Scientist: The target is a CobQ/CobB/MinD/ParA nucleotide binding domain-containing protein from Pyrobaculum: MKICITSGSKGGTGKTTFAEILAYVWKALGAPVALTKPFAKSVNNGMSVIDFPAFTLNDKRHLEALLRCNALVYVVDEDYQTLAAVELIHTLARKEVLGVVVNKIVRRPSKEFVKLYSKLGEVYIVRFDEEMAVHRAVGIPPYKIRSMATIDMAKAAVEIFREAGNIKTQKANGACAASCCHSAVKKSCY

The starting design is a 63-residue minibinder: MSRRARYALALLEALRHMFPDASFREIIEMIADEGTAREAVEVLEEHPDDEEAREVAREYRRR

Co-folded model of the target and the binder:
């Protein structure tokens, strides 16, 4: 199952940081997950989190790779250029969207941006935290950084894990009401 | 188990892996959202095999 992380043609939204946290959280929850780039050789097992670079629609190779994804996660900011870029991808790809991660929120999210991004999928707010920015700049893995951004991304990653599990179960069996484990001390089926 | 409890359990497990040196108390404080923290505490109380988890749950409830 290919879960692709994108912001369309707009870079600098924090896609790679979120992709790293997403893959780490999913591994911690017991999923066989690989974090990859587009065009990496796929393995016939588990989940693949694919971290896309910013790309324009003239880039046919990246567009074709995106169209092979099973579902998308948008990582965005409160920038109208980012909104336009992601809306364009959303219209063309017509893929299932597991979430819209609205990153770098300094105080509170804009009601207008939440409304506009909610049209694309479930919105998850990630607060800006200088601790994330400073430590990422020196190469520290984001899942080791104690910051508000890390916690918000982990929360989104857990919710997106459940959504990805629902898609897999629905395709295999049509309807699945009890897809998750209920034991706190066992590896979760999340 | 309720959907909220499953979410709280999953978040607890993820944060424990990310921050292995953090205590259960520190993890509950990182969650910050009182609804999710309450669900996490309730999950901890349902695990009689883990004395640390029960102690954290008792401390949280004494507030």
């Amino acid at each position: 199952m290919k879960i692709c992380i994108t912001s369309g043609s707009k870079g600098g939204t924090g896609k790679t940081t979120f992709a790293e946290i997403l893959a780490y959280v999913w591994k911690a929850l017991g999923a066989p997950v690989a974090l990859t780039k587009p065009f990496a050789k796929s393995v016939n097992n588990g989940m693949s989190v694919i971290d896309f670079p910013a790309f324009t629609l003239n880039d046919k190779r990246h567009l074709e790779a995106l169209l092979r994804c099973n579902a998308l996660v948008y990582v965005v900011d409160e920038d109208y250029q980012t909104l336009a870029a992601v809306e364009l991808i959303h219209t063309l790809a017509r893929k299932e969207v597991l979430g819209v991660v609205v990153n770098k929120i300094v105080r509170r999210p804009s009601k207008e941006f939440v409304k506009l991004y909610s049209k694309l999928g479930e919105v998850y707010i990630v607060r800006f935290d200088e601790e994330m920015a400073v430590h990422r700049a020196v190469g520290i893995p984001p899942y080791k950084i104690r910051s508000m951004a890390t916690i918000d991304m982990a929360k989104a990653a857990v919710e997106i894990f459940r959504e990805a599990g629902n898609i897999k179960t629905q395709k295999a069996n049509g309807a699945c009401a009890a897809s998750c484990c209920h034991s706190a001390v066992k590896k979760s089926c999340y | 188990m309720s959907r909220r409890a499953r979410y709280a359990l999953a978040l607890l497990e993820a944060l424990r892996h990310m921050f292995p040196d953090a205590s259960f108390r520190e993890i509950i404080e990182m969650i910050a959202d009182e609804g999710t923290a309450r669900e996490a505490v309730e999950v901890l109380e349902e695990h009689p095999d883990d004395e640390e988890a029960r102690e954290v749950a008792r401390e949280y409830r004494r507030r």

How does it sit?

Colleague: All structures and binding effects here are computed estimates, untested by experiment. The binder's first helix lays Y7, A10, L11, E13, A14 and M18 across a largely nonpolar patch that includes target Y24, V25, L29, A154 and V158. Binder F19 rests against a target loop. From the second helix, E26 forms a salt bridge with target R146, and M30 touches target R146 and I151.

Scientist: The first step swaps binder A32→E, at a loop position with no steady target contact. Is predicted binding up, down or flat?

Colleague: Up, so this becomes the parent sequence, the base for further swaps. E32 forms salt bridges with target R127 and K155, which probably outweigh repulsion from nearby target D152.

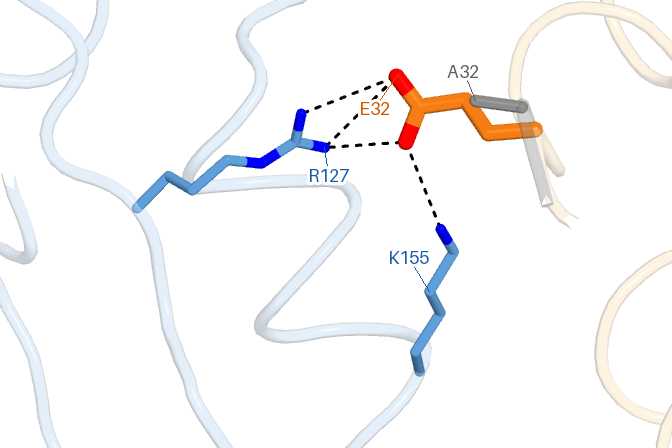
A32→E beside target R127 and K155, with the old side chain gray, the new one orange and target residues blue. Only one of the repeated predictions is pictured each time, with dashes for its possible hydrogen bonds; the discussion ignores those that don't recur across predictions.

Scientist: E32→D shortens the side chain bridging those residues. Is it worth keeping?

Colleague: No, predicted binding declines. D32 retains the bridges, but binder I31 loses its backbone hydrogen bond to target K155. The shorter reach may pull the loop out of position.

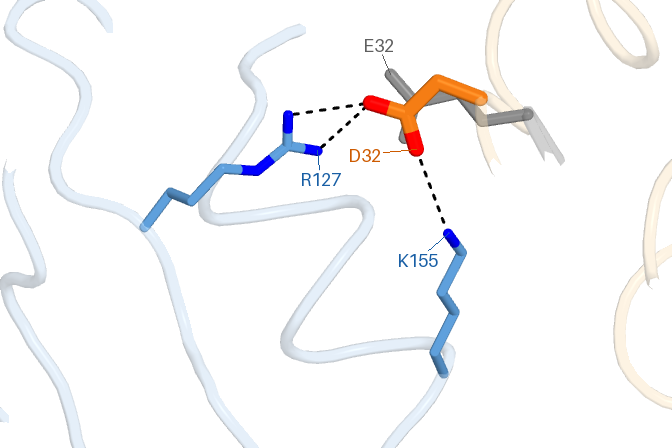
E32→D beside target R127 and K155.

Scientist: M30→Q with E32→R changes the methionine against target R146 and I151, plus the bridging glutamate. Is that likely to strengthen binding?

Colleague: No, it is predicted to weaken greatly, with no reliable placement of the binder. Arginine may repel target R127 and K155, and glutamine may sacrifice nonpolar packing, but their effects can't be separated.

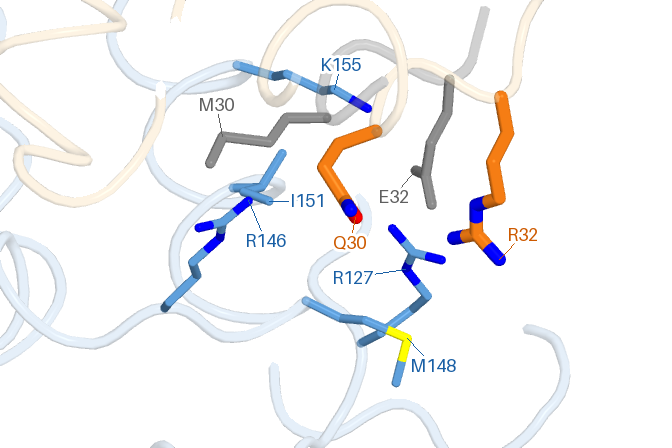
E32→R and M30→Q laid onto the parent's pose, near target R127, R146, I151 and K155.

Scientist: Binder A10 touches target L29, while M18 meets target Y24, Y143 and A154. Is binding lower or higher after A10→V with M18→W?

Colleague: Much lower in the prediction, and the pose is uncertain. Tryptophan may overfill the space that flexible methionine occupies, though valine could contribute too.

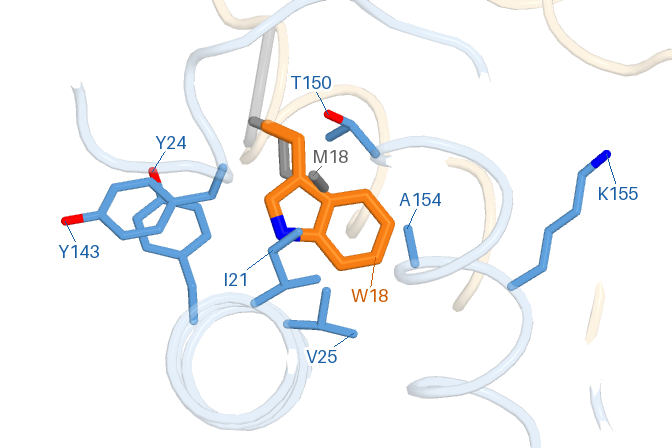
M18→W laid onto the parent's pose, among target Y24, Y143 and A154.

Scientist: Binder M1 touches target K186, and Y7 lies against target V158 and E159. Up, down or flat for M1→Q with Y7→L?

Colleague: Down, as modelled. L7 keeps those neighbours, Q1 has no steady contact, and binder E32 loses its bridge to target K155. That loss may matter, but either swap could cause it.

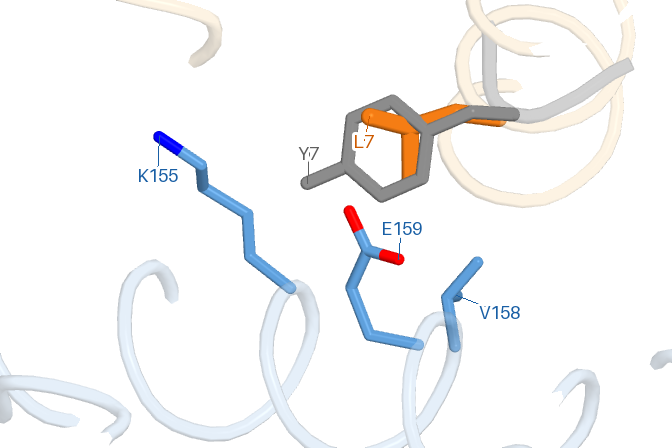
Y7→L beside target K155, V158 and E159.

Scientist: Would L11→P, replacing a leucine that rests on target K155, be worth adopting?

Colleague: No, computed binding falls sharply, and no dependable pose emerges. Proline lacks the backbone hydrogen that a helix needs, so it probably distorts this one while also removing leucine's packing.

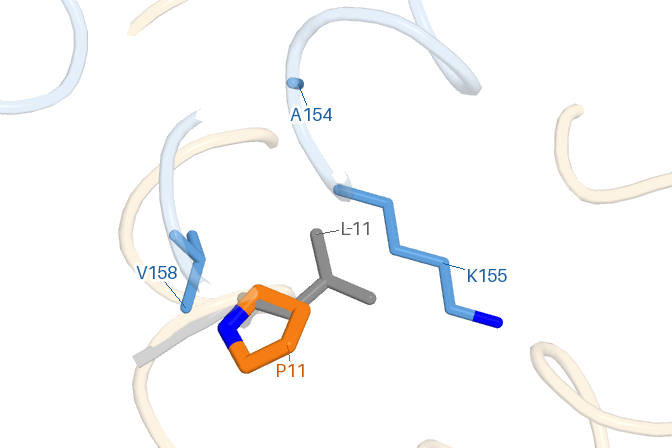
L11→P beside target A154, K155 and V158.

Scientist: Y7→D with A14→D alters the tyrosine on target V158 and E159 and the alanine on target V25. Is stronger binding likely?

Colleague: No, far weaker binding is expected, with no clear docking position. Burying charges on a nonpolar patch is costly, and D7 might also repel target E159. Neither swap can be singled out.

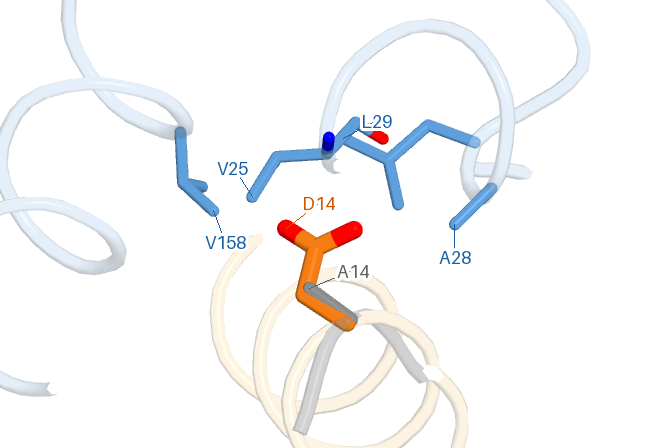
A14→D laid onto the parent's pose, near target V25, A28, L29 and V158.

Scientist: A10→L enlarges the residue touching target L29. Lower or higher?

Colleague: Neither; predicted binding is essentially the same, so the parent sequence stays. The binder shifts, and L10 additionally reaches target V158, F161 and R162. The contacts don't explain why this brings no gain.

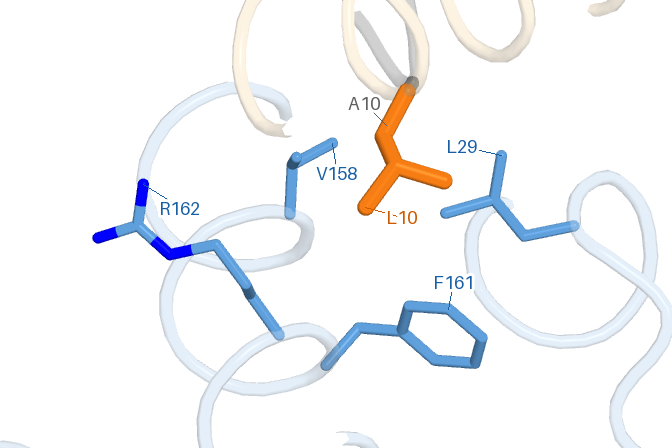
A10→L among target L29, V158, F161 and R162.

Scientist: Binder F19 lies along target K144, I145 and R146. Which way does F19→M move binding?

Colleague: Down, by the prediction. M19 touches target R146 and I151 but leaves the other loop residues. A broad, flat ring probably covers that loop better.

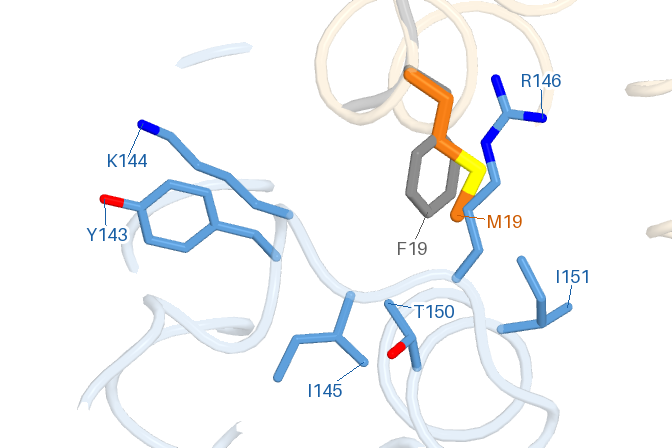
F19→M beside target K144, I145, R146 and I151.

Scientist: Y7→W puts a larger ring where tyrosine meets target V158 and E159. Is that one to keep?

Colleague: No, modelled binding drops steeply. W7 keeps those contacts, hydrogen-bonds to target E159 and leans on target K155, which loses its bridge to binder E32. The ring may disturb that lysine.

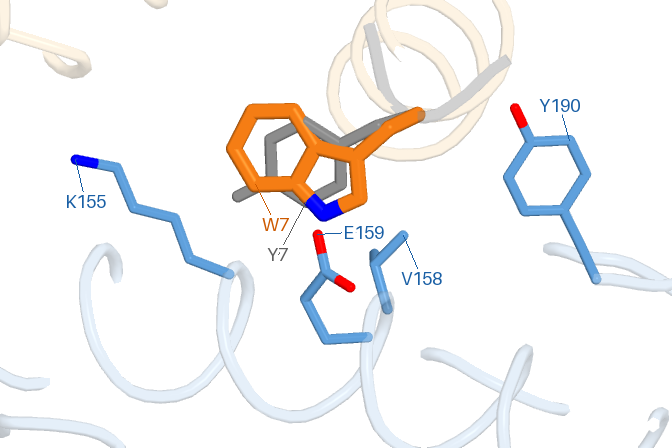
Y7→W beside target K155, V158 and E159.

Scientist: Binder L9 grazes target K186, and A14 sits on target V25. Is L9→Y with A14→V likely to help?

Colleague: No, it is predicted to be neutral and isn't kept. Y9 meets target K187 and V14 gains target L29, while binder A10 and E13 lose that leucine. Gains and losses may cancel.

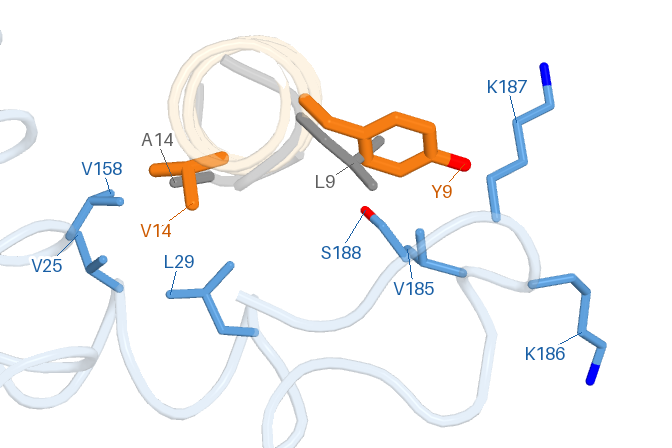
A14→V and L9→Y with target V25, L29, K186 and K187.

Scientist: Is binding lower or higher after M30→W, at the contact with target R146 and I151?

Colleague: About level in the model, so methionine stays. The binder shifts, and W30 leaves target R146, keeps target I151 and gains a backbone hydrogen bond to target K155, perhaps an even trade.

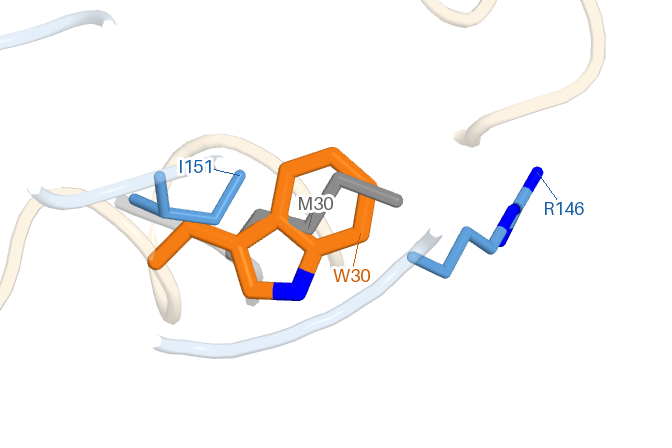
M30→W beside target R146 and I151.

Scientist: This step is A10→P, again at the alanine against target L29. Up, down or flat?

Colleague: Predicted binding goes down. P10 touches target L29 and V158, but the pose moves and binder Y7 presses on target K155, which loses its bridge to binder E32. Helix strain from proline could underlie this.

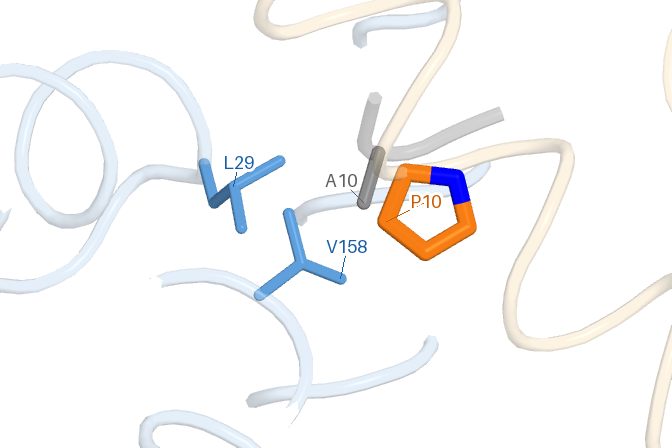
A10→P beside target L29 and V158.

Scientist: Binder A10 and E13 both touch target L29. Is A10→G with E13→I worth keeping?

Colleague: Not especially; computed binding barely changes. In a shifted pose, G10 only brushes target L29 and V158, while I13 holds the leucine contact. These positions seem fairly tolerant, though the swaps might offset each other.

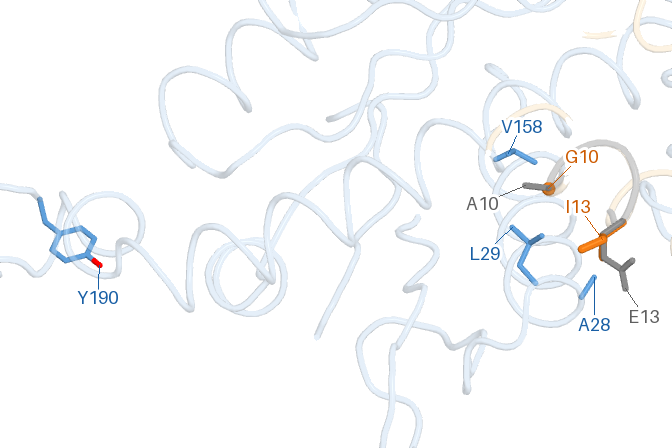
E13→I and A10→G near target A28, L29 and V158.

Scientist: Binder I31 makes a backbone hydrogen bond to target K155. Is I31→R likely to strengthen binding?

Colleague: No, a large loss is predicted. The binder moves, R31 finds no lasting contact, and binder E32 separates from target K155. Isoleucine may help position this segment, or arginine's charge may be unwelcome near the lysine.

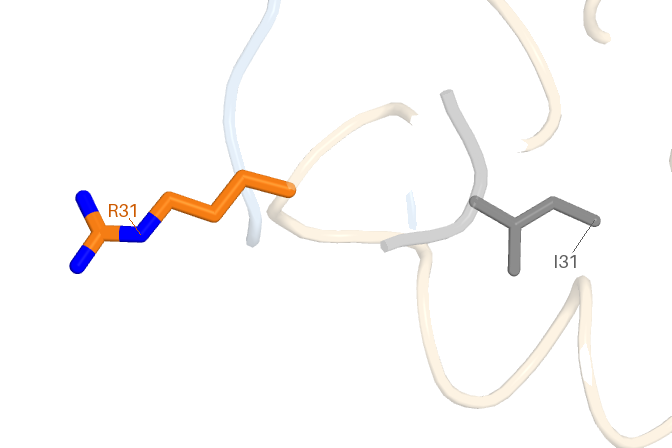
I31→R with the old binder laid onto the new pose, and no target residue close enough to draw.

Scientist: E13→Y replaces the glutamate lying on target L29. Does binding come out lower or higher?

Colleague: Essentially the same, as modelled, so E13 stays. Y13 contacts target K186 instead, apparently a comparable exchange.

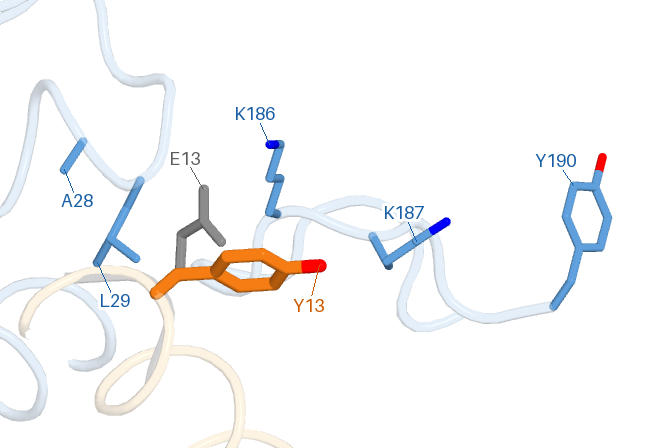
E13→Y near target L29 and K186.

Scientist: Neither binder V43, in the third helix, nor H47, in a loop, steadily touches the target. Up, down or flat for V43→I with H47→M?

Colleague: Up in the prediction, and both join the parent sequence. Neither new residue makes steady target contact, though binder M30 gains a backbone hydrogen bond to target K155. That bond also appears in neutral variants, so the contacts don't explain the gain. Better packing within the binder is possible, from either swap or both.

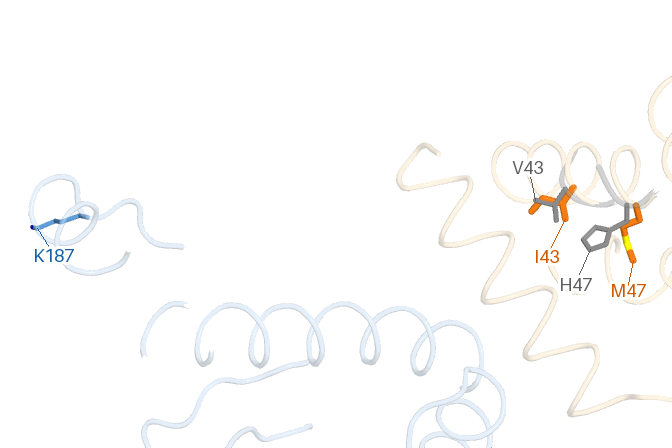
V43→I and H47→M, with target K187.

Scientist: Which design is best overall?

Colleague: The one carrying A32→E, V43→I and H47→M, with a confidently modelled interface and far better predicted binding than the start: MSRRARYALALLEALRHMFPDASFREIIEMIEDEGTAREAVEILEEMPDDEEAREVAREYRRR

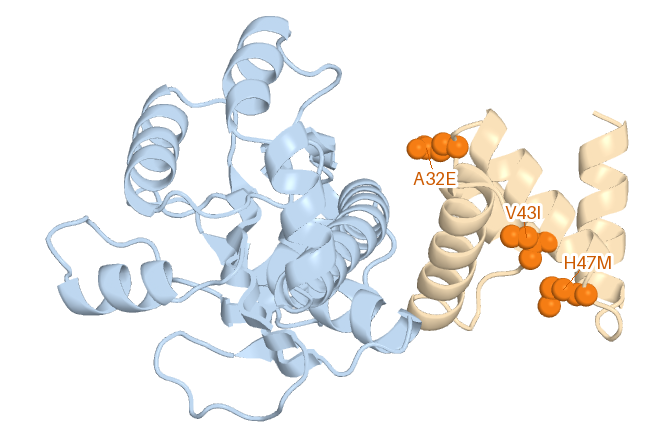
The final complex, with the target pale blue, the binder pale orange and the changed side chains E32, I43 and M47 as orange spheres.

Scientist: So what does this target want from a binder?

Colleague: The predictions favor an unbroken helix over the target's nonpolar patch, with binder Y7 and L11, a small nonpolar residue at 14 and methionine at 18, followed by aromatic F19 on the target loop. The evidence at 14 and 18 comes only from paired swaps. Binder H17 and E26 also keep polar contacts with target Y24 and R146 respectively, though neither is varied.

They also favor glutamate over alanine or aspartate at binder position 32, reaching target R127 and K155, with binder I31 alongside. Loss of the bridge to that lysine repeatedly accompanies weaker predicted binding. Binder I43 and M47 help as a pair, apparently indirectly.

Binder positions 10, 13 and 30 accept some larger side chains without predicted gain. The models argue against proline in the first helix, tryptophan at 7 and arginine at 31, and, less certainly because the swaps are paired, against aspartates on the nonpolar patch, tryptophan at 18 and positive charge at 32.